Client: The target is a YhcH/YjgK/YiaL family protein from Desulfocurvibacter africanus, and the binder is a 65-residue minibinder.
Target sequence: MIADVVENWSQYFGNRLDDALEFLRKLDASSPDGEFQIRGADLFARVFGYQTRPRDQNNMEAHRRYIDIQAVLSGAEILEWHPLEGLTAMSAYSSEKDAIVLGRPERPQGLTVLAPGRFAAYFPQDAHMGQIAFCAPEPIRKVVFKVALPLVQAAKL
Starting binder sequence: LEEIIKELKSILEEVEKTALEMYEIIEKYPFKSEQEKRTIKFAVFQIFDHIIGDLHRIIFKLENA

Folding the sequences together gives this model.
């Protein structure tokens, strides 16, 4: 997994995701909801919002075909992560959603806070759980990039 | 080189564990307001995030050298 400031994006991805970074830099809190193709099905973004909530209202998830790159346009949330190894599956893998749901661990391996100017990247081996209130529940505006694995195949994070 | 990477990953795990313990202390602390809690919690996060981010970048560079 990766958790860093947007200024360090190219240290992980080089030039491979410059178009995604440019797309991110054009977004703000007033950007409309939707799904936006950047490189067809290989690279797309989802822009949406929700109310953050207490930790105990979510479970871990992981993906197999796409890397999640998550950034926040307004508000803040906690993202927990855990190695996929050692978690108990709660669902079969859904090829439609590219997702498997896993039981929430009592304690994560680590966490990050997403706020404007930060990003996190979750690879197929990284279970993650978001929507967690940083303090009190608050509204958040978010972008999630779906990045096909071949686009970043040189990275070993 | 592989031993150095393993040592850095072990340090990263200890720092992440320490950060989680610190957040648990913050959750239990009787702040006077939500604004005070948010301010302190974010400051503590920024300190650990700086350290964790540096370790992630160093490990990434060593693994992809």
């Amino acid at each position: 997994m990766i958790a860093d400031v947007v200024e360090n994006w190219s240290q992980y991805f080089g030039n491979r995701l410059d178009d995604a970074l440019e797309f991110l830099r054009k977004l703000d809190a007033s950007s409309p909801d939707g799904e936006f193709q950047i490189r067809g099905a290989d690279l797309f973004a989802r822009v949406f919002g929700y109310q953050t909530r207490p930790r105990d209202q979510n479970n871990m998830e992981a993906h197999r075909r796409y890397i999640d790159i998550q950034a926040v346009l307004s508000g803040a949330e906690i993202l927990e992560w855990h190695p996929l190894e050692g978690l108990t599956a709660m669902s079969a893998y859904s090829s439609e959603k590219d997702a498997i749901v896993l039981g929430r661990p009592e304690r994560p391996q680590g966490l990050t806070v997403l706020a404007p100017g930060r990003f996190a990247a979750y690879f197929p081996q990284d279970a993650h759980m978001g929507q967690i209130a940083f303090c009190a529940p608050e509204p958040i505006r978010k972008v999630v990039f779906k990045v096909a694995l071949p686009l970043v195949q040189a990275a070993k994070l | 080189l592989e031993e150095i990477i393993k040592e850095l990953k072990s340090i990263l795990e200890e720092v992440e564990k320490t950060a989680l313990e610190m957040y648990e202390i913050i959750e239990k602390y009787p702040f006077k307001s939500e604004q005070e809690k948010r301010t302190i919690k974010f400051a503590v996060f920024q300190i650990f995030d700086h350290i964790i981010g540096d370790l992630h970048r160093i490990i990434f560079k060593l693994e992809n050298a």

Consultant: Every structure and every outcome discussed here is computed; no experiment has checked any of them.

Client: Start with Arg38Ala, in helix 2 of the binder. Is that change likely to be harmful to binding?

Consultant: Yes, likely harmful: the candidate is predicted to bind worse than the starting design, which stays the current lead. Arg38 of the binder lies against Phe134 and Cys135 of the target and forms a salt bridge with target Glu138. Ala38 only grazes Phe134 and Cys135, and the salt bridge is gone. The likely reason is that alanine is too short and has no charge to offer Glu138. New contacts from binder Arg57 and Lys61 to target Gln11 don't appear to make up for it.

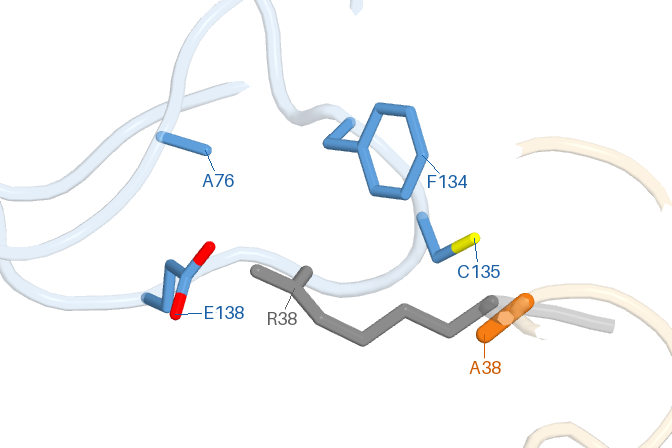
Close-up of Arg38Ala, with the old side chain in gray, the new one in orange and target residues Ala76, Phe134, Cys135 and Glu138 in blue. The close-ups each come from a single predicted structure, whose polar contacts are dashed; only those that persist from model to model count as bonds in the text.

Client: Same position, opposite charge: Arg38Asp. Is this variant worse at binding the target than the current lead?

Consultant: Yes, it is predicted to be worse, so the starting design still leads. Asp38 keeps contact with target Cys135 but loses Phe134 and the salt bridge with Glu138. A negative side chain can't pair with a negative glutamate, which probably counts against it. Elsewhere, binder Phe45 loses its contact with target Arg118, while His56 reaches Met1 and Lys61 hydrogen-bonds to Gln11.

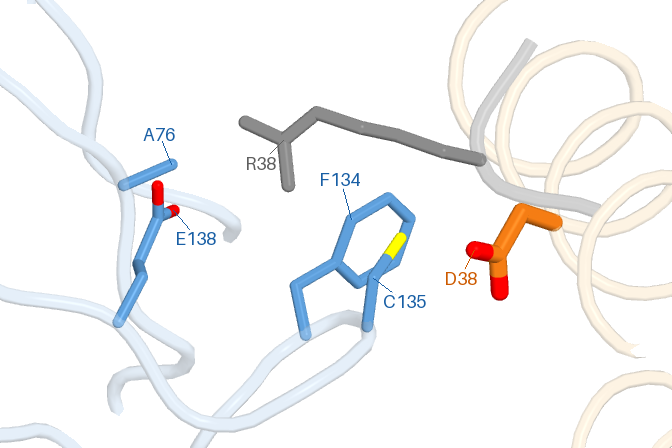
Close-up of Arg38Asp, with target residues Ala76, Phe134, Cys135 and Glu138.

Client: Now helix 1. Suppose someone swapped in Glu16Ile on the binder. Would that be an upgrade for binding?

Consultant: No, a downgrade, by prediction, and the lead doesn't change. Glu16 hydrogen-bonds to target Trp81. Ile16 can't do that with its side chain, and it makes only slight contact with target Gln109 and Gly110. The loss of a polar group probably explains the result, since the greasy replacement finds little to rest on.

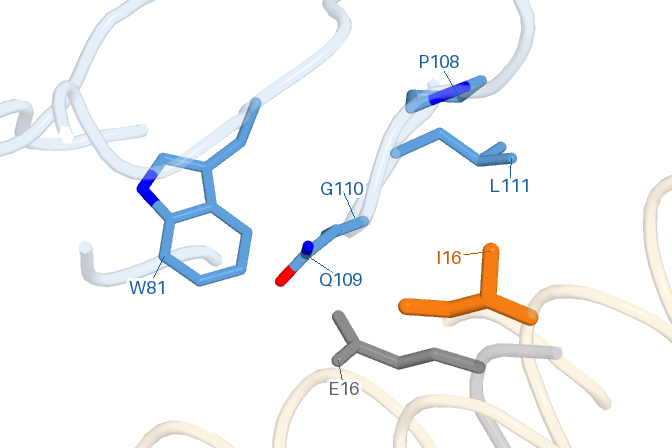
Close-up of Glu16Ile, with target residues Trp81, Pro108, Gln109, Gly110 and Leu111.

Client: Asn64Leu is near the end of helix 2. Should I prioritize it when choosing which binders to make?

Consultant: No particular reason; predicted binding is about unchanged, and the starting design remains the lead. Asn64 only brushes target Ala154, Ala155 and Lys156. Leu64 sits more firmly against Lys156 and Leu157, and the backbones of binder residue 64 and target Leu157 hydrogen-bond. Meanwhile, binder Phe60 loses its contact with Leu157. The gain and the loss may roughly cancel.

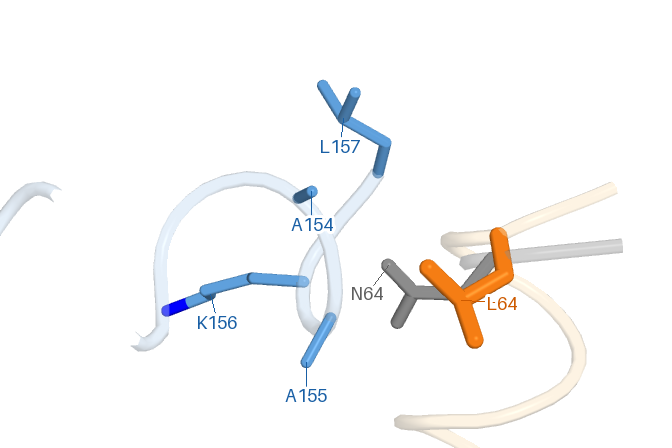
Close-up of Asn64Leu, with target residues Ala154, Ala155, Lys156 and Leu157.

Client: Next, two changes together in helix 2: Lys37Gln and Ile47Val. Would they make the binder better?

Consultant: Probably not; predicted binding looks about the same, and the lead stands. Residue 37 grazes target Cys135 as either lysine or glutamine, and residue 47 has no lasting contact with the target as either isoleucine or valine. Binder Lys61 picks up a hydrogen bond to target Gln11, with no clear benefit. With so little contact at either position, a small effect is unsurprising, though the pair doesn't show what each change does alone.

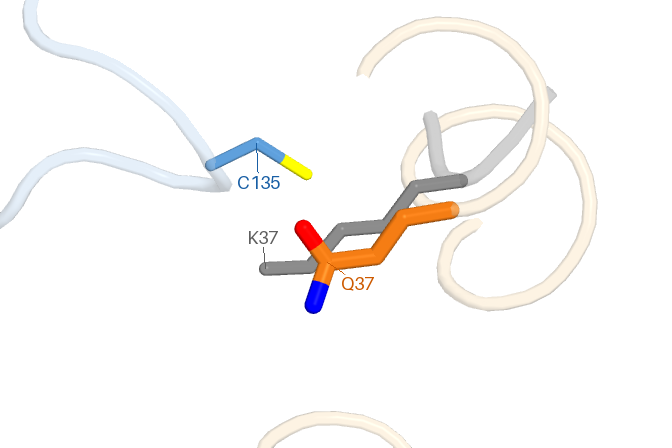
Close-up of Lys37Gln, with target residue Cys135.

Client: Gly53Glu puts a charged side chain on helix 2. Is it likely to be harmful to binding?

Consultant: No, likely neutral, so the starting design is still the current lead. Gly53 merely grazes target Tyr12. Glu53 forms a salt bridge with target Arg118, but it also lies against target Asp4, which is negative too. Attraction on one side and repulsion on the other may offset each other. Nearby contacts also shift: binder Phe45 trades Arg118 for Leu111 and Phe134, Asp49 gains a hydrogen bond to Thr112, and Leu20 loses Arg107.

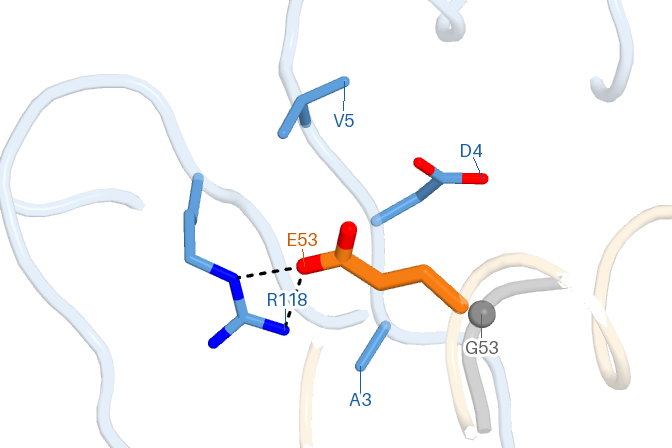
Close-up of Gly53Glu, with target residues Ala3, Asp4, Val5 and Arg118.

Client: Glu21Asp keeps the charge and shortens the side chain. Is this variant worse at binding the target than the current lead?

Consultant: No, it is predicted to be better, and it becomes the new lead. Glu21, in helix 1 of the binder, only skims target Arg107, whereas Asp21 forms a salt bridge with it. Both side chains are negative, so charge alone can't explain the gain; the shorter one seems to suit this spot better.

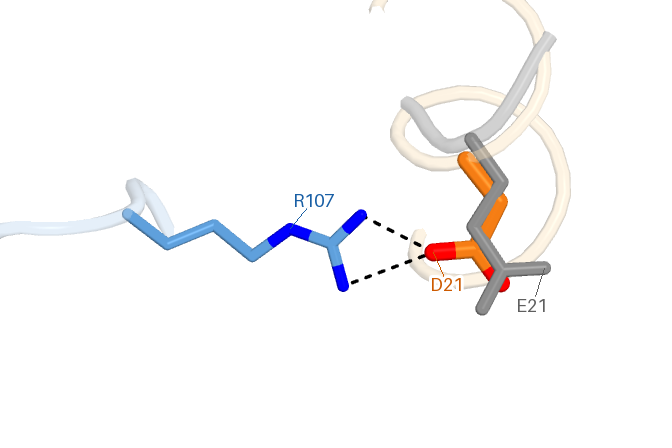
Close-up of Glu21Asp, with target residue Arg107.

Client: With Asp21 in place, suppose someone swapped in Leu20Phe. Would that be an upgrade for binding?

Consultant: No, a predicted downgrade, and the Asp21 design stays in front. Leu20 and Phe20 touch the same target residues: Arg107, Pro108 and Leu111. Around them, binder Glu24 loses its salt bridge with Arg107, while the backbone of Lys17 gains a hydrogen bond to that arginine. The bulkier ring may disturb its surroundings, but the contacts don't settle the matter.

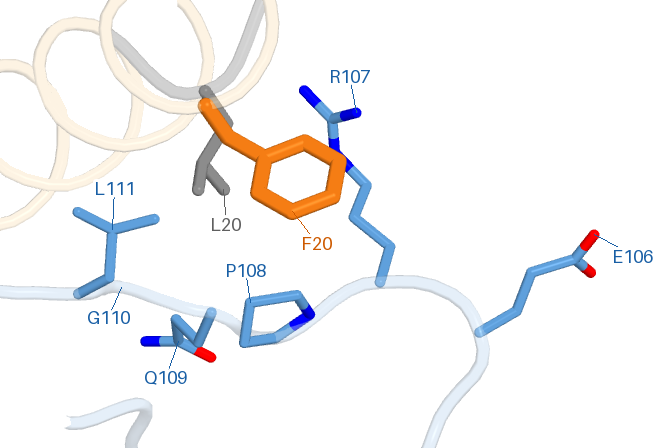
Close-up of Leu20Phe, with target residues Glu106, Arg107, Pro108, Gln109, Gly110 and Leu111.

Client: Back to position 16, this time with Glu16Gln. Should I prioritize it?

Consultant: No particular reason; binding is predicted to be about unchanged, and the lead is kept. In the current lead, Glu16 rests against target Gly110, and Gln16 does the same. The two side chains are similar in size and both polar, so the negative charge itself seems to matter little here.

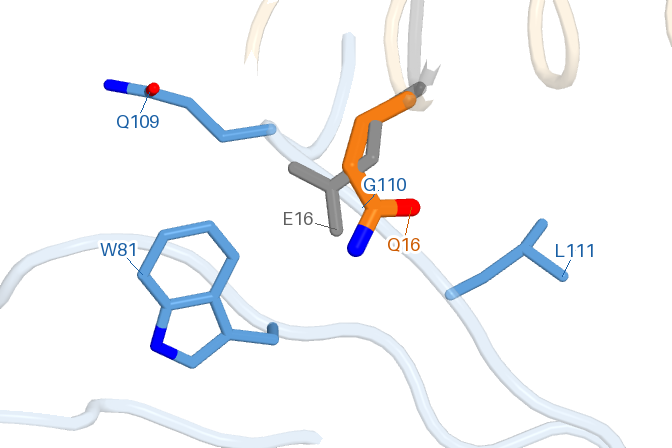
Close-up of Glu16Gln, with target residues Trp81, Gln109, Gly110 and Leu111.

Client: Arg57Glu reverses a charge in helix 2 of the binder. Would it make the binder better?

Consultant: Probably not; it looks worse in the predictions, and the Asp21 design remains the lead. Arg57 forms a salt bridge with target Asp4 and lies against target Tyr12. Glu57 keeps the Tyr12 contact but places a negative charge near the negative Asp4. Repulsion replacing attraction is the likely cause.

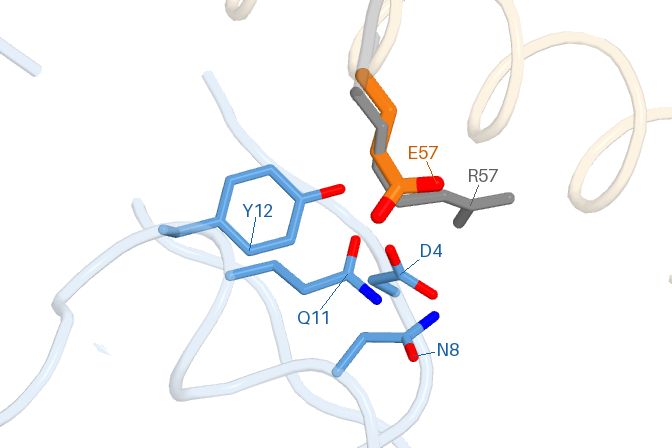
Close-up of Arg57Glu, with target residues Asp4, Asn8, Gln11 and Tyr12.

Client: What about His50Arg, also in helix 2? Is it likely to be harmful to binding?

Consultant: No, likely neutral, with no change of lead. Neither His50 nor Arg50 has any lasting contact with the target, which probably explains why the prediction hardly moves.

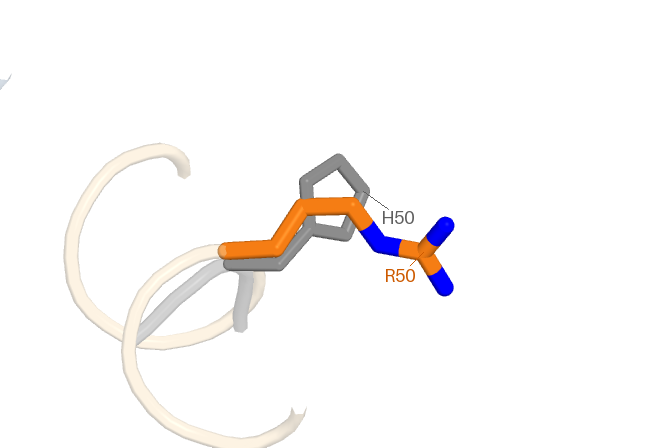
Close-up of His50Arg, where no target residue is close enough to be drawn.

Client: Phe42Gln swaps an aromatic ring for a polar chain. Is the variant worse at binding the target than the current lead?

Consultant: No, it is predicted to be roughly equivalent, so the lead is unchanged. Phe42 lies against target Phe134, and Gln42 still does. An aromatic ring therefore seems unnecessary at this position. Binder Arg57 and Lys61 also gain contacts with target Gln11, the latter a hydrogen bond, but no overall benefit shows.

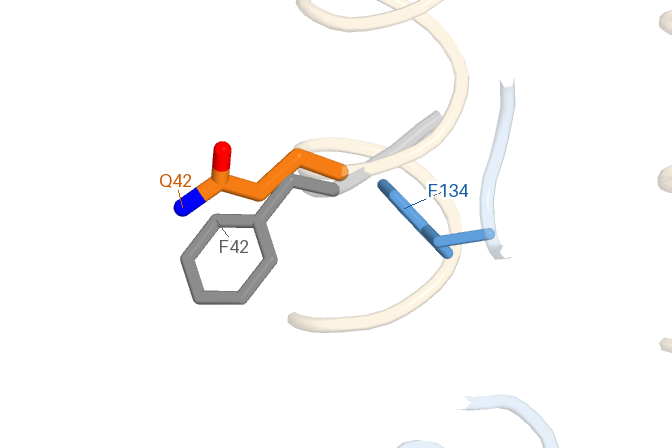
Close-up of Phe42Gln, with target residue Phe134.

Client: Suppose someone swapped in His56Ile, further along helix 2. Would that be an upgrade for binding?

Consultant: Yes, a predicted upgrade, and it joins Asp21 in the new lead. His56 lightly touches target Met1 and Tyr12. Ile56 also touches only lightly, but reaches Ile2 and Ala3 as well. A greasy side chain probably suits these largely nonpolar neighbors. Binder Phe45 shifts too, giving up Arg118 for Ile78, Leu111 and Phe134 of the target.

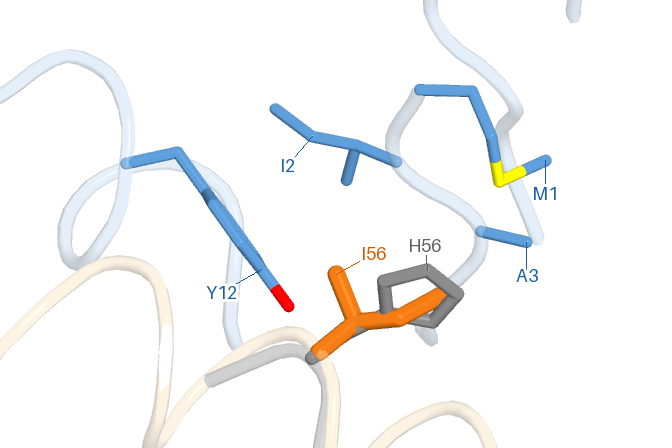
Close-up of His56Ile, with target residues Met1, Ile2, Ala3 and Tyr12.

Client: Two changes in helix 1 come next: Lys17Asp and Ala19Tyr. Should I prioritize them?

Consultant: Yes, prioritize the pair; predicted binding rises, and both changes enter the lead. Lys17 only brushes target Arg107, but Asp17 forms a salt bridge with it, and the backbone of residue 17 hydrogen-bonds to it as well. Ala19 has no lasting contact with the target, while Tyr19 covers Leu111. Opposite charge and added aromatic surface plausibly help, though their shares can't be separated. The gain comes despite two lost salt bridges, from binder Glu24 to Arg107 and from binder Asp49 to Arg118.

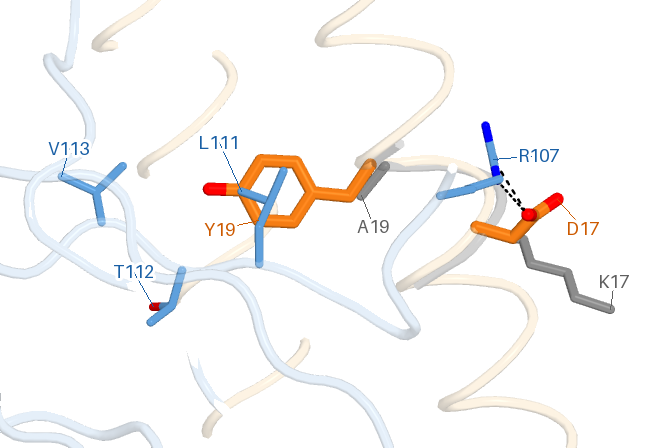
Close-up of Lys17Asp and Ala19Tyr, with target residues Arg107, Leu111, Thr112 and Val113.

Client: If tyrosine is there now, would Tyr19Trp make the binder better?

Consultant: Probably not; it looks worse by prediction, and Tyr19 stays in the lead. Trp19 still covers target Leu111, and its side chain even hydrogen-bonds to the backbone there. Yet binder Glu16 loses its hydrogen bond to Trp81, and Phe45 drops Ile78 and Leu111 for Thr112 and Arg118. The larger side chain may unsettle its neighbors, costing more than it adds.

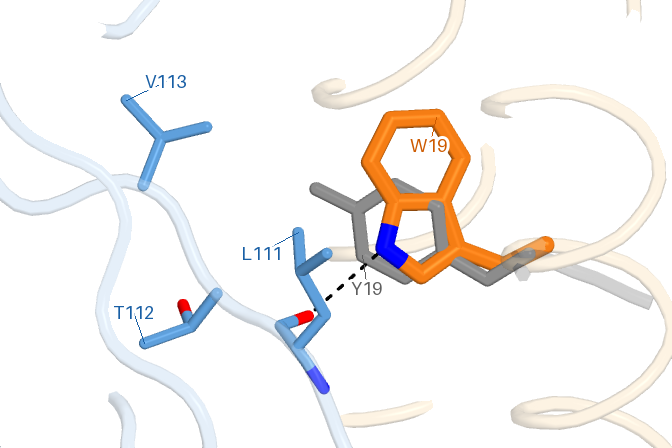
Close-up of Tyr19Trp, with target residues Leu111, Thr112 and Val113.

Client: Now Asp21Val together with Asp49Thr, one in each helix. Is this pair likely to be harmful to binding?

Consultant: Yes, likely very harmful: predicted binding falls far below the current lead, which is retained. Asp21 loses its salt bridge with target Arg107, and Val21 has no lasting contact. Asp49 hydrogen-bonds to Thr112 and to the backbone of Val113; Thr49 only grazes Thr112 and Arg118. Asp17 also loses its links to Arg107, and Glu16 its bond to Trp81. Removing two negative charges beside positive arginines probably hurts, but the pair doesn't reveal which change costs more.

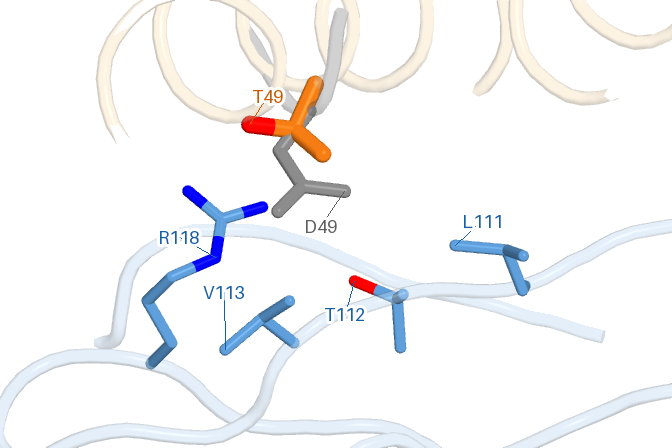
Close-up of Asp49Thr, with target residues Leu111, Thr112, Val113 and Arg118.

Client: One more pair in helix 2: Phe45Ile and Ile56Leu. Is this variant worse at binding the target than the current lead?

Consultant: Yes, it is predicted to be far worse, and the lead holds. Phe45 touches target Ile78, Leu111, Val113 and Phe134, but Ile45 keeps only Val113 and Phe134. Leu56 leaves Tyr12 for Met1 and Ala3. Losing the broad aromatic ring at 45 is a plausible cause, though the changes aren't tested apart. Regained salt bridges from binder Glu24 to Arg107 and Asp49 to Arg118 don't rescue the candidate.

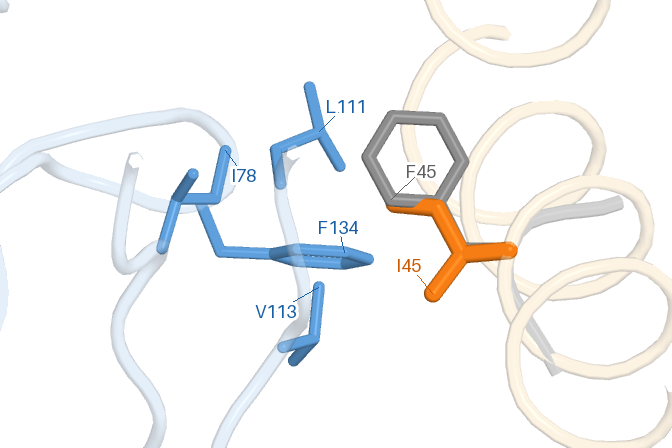
Close-up of Phe45Ile, with target residues Ile78, Leu111, Val113 and Phe134.

Client: Which design is best overall, then?

Consultant: The lead carrying Lys17Asp, Ala19Tyr, Glu21Asp and His56Ile, which is predicted to bind far better than the starting design.
Final binder sequence: LEEIIKELKSILEEVEDTYLDMYEIIEKYPFKSEQEKRTIKFAVFQIFDHIIGDLIRIIFKLENA

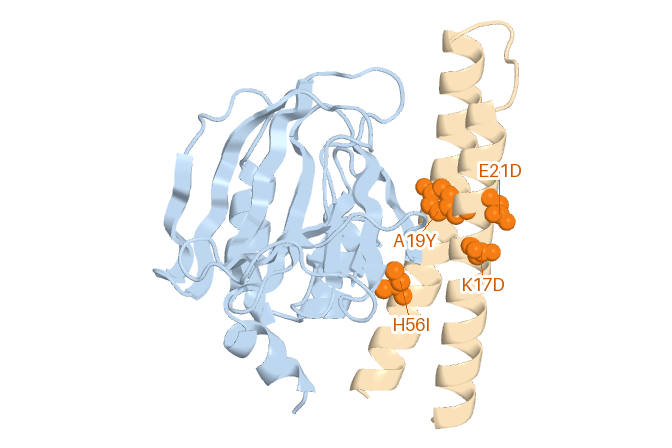
The whole final complex, with the target in pale blue, the binder in pale orange and the side chains that differ from the start as orange spheres.

Client: What does this target want from a binder?

Consultant: The predictions favor negative charge facing target Arg107: aspartate at binder position 21, where it beats glutamate, and probably at 17, though that change arrives with Tyr19. Position 16 favors a polar side chain, glutamate or glutamine, over isoleucine.

Around target Leu111, they favor leucine at 20 over phenylalanine, and tyrosine at 19 over tryptophan, so more bulk isn't automatically better. Phenylalanine at 45 looks valuable for spanning Ile78, Leu111, Val113 and Phe134, and aspartate at 49 for its hydrogen bonds to Thr112 and Val113, but both are tested only within pairs.

At the other end of helix 2, arginine at 57 suits target Asp4, and isoleucine at 56 is preferred to histidine. Arginine at 38 outperforms alanine and aspartate. Position 42 tolerates phenylalanine or glutamine, and the single changes tried at 50, 53 and 64 make little difference.

What to avoid is negative charge at 57 or 38, near the target's own acids, and stripping out the aspartates that face its arginines.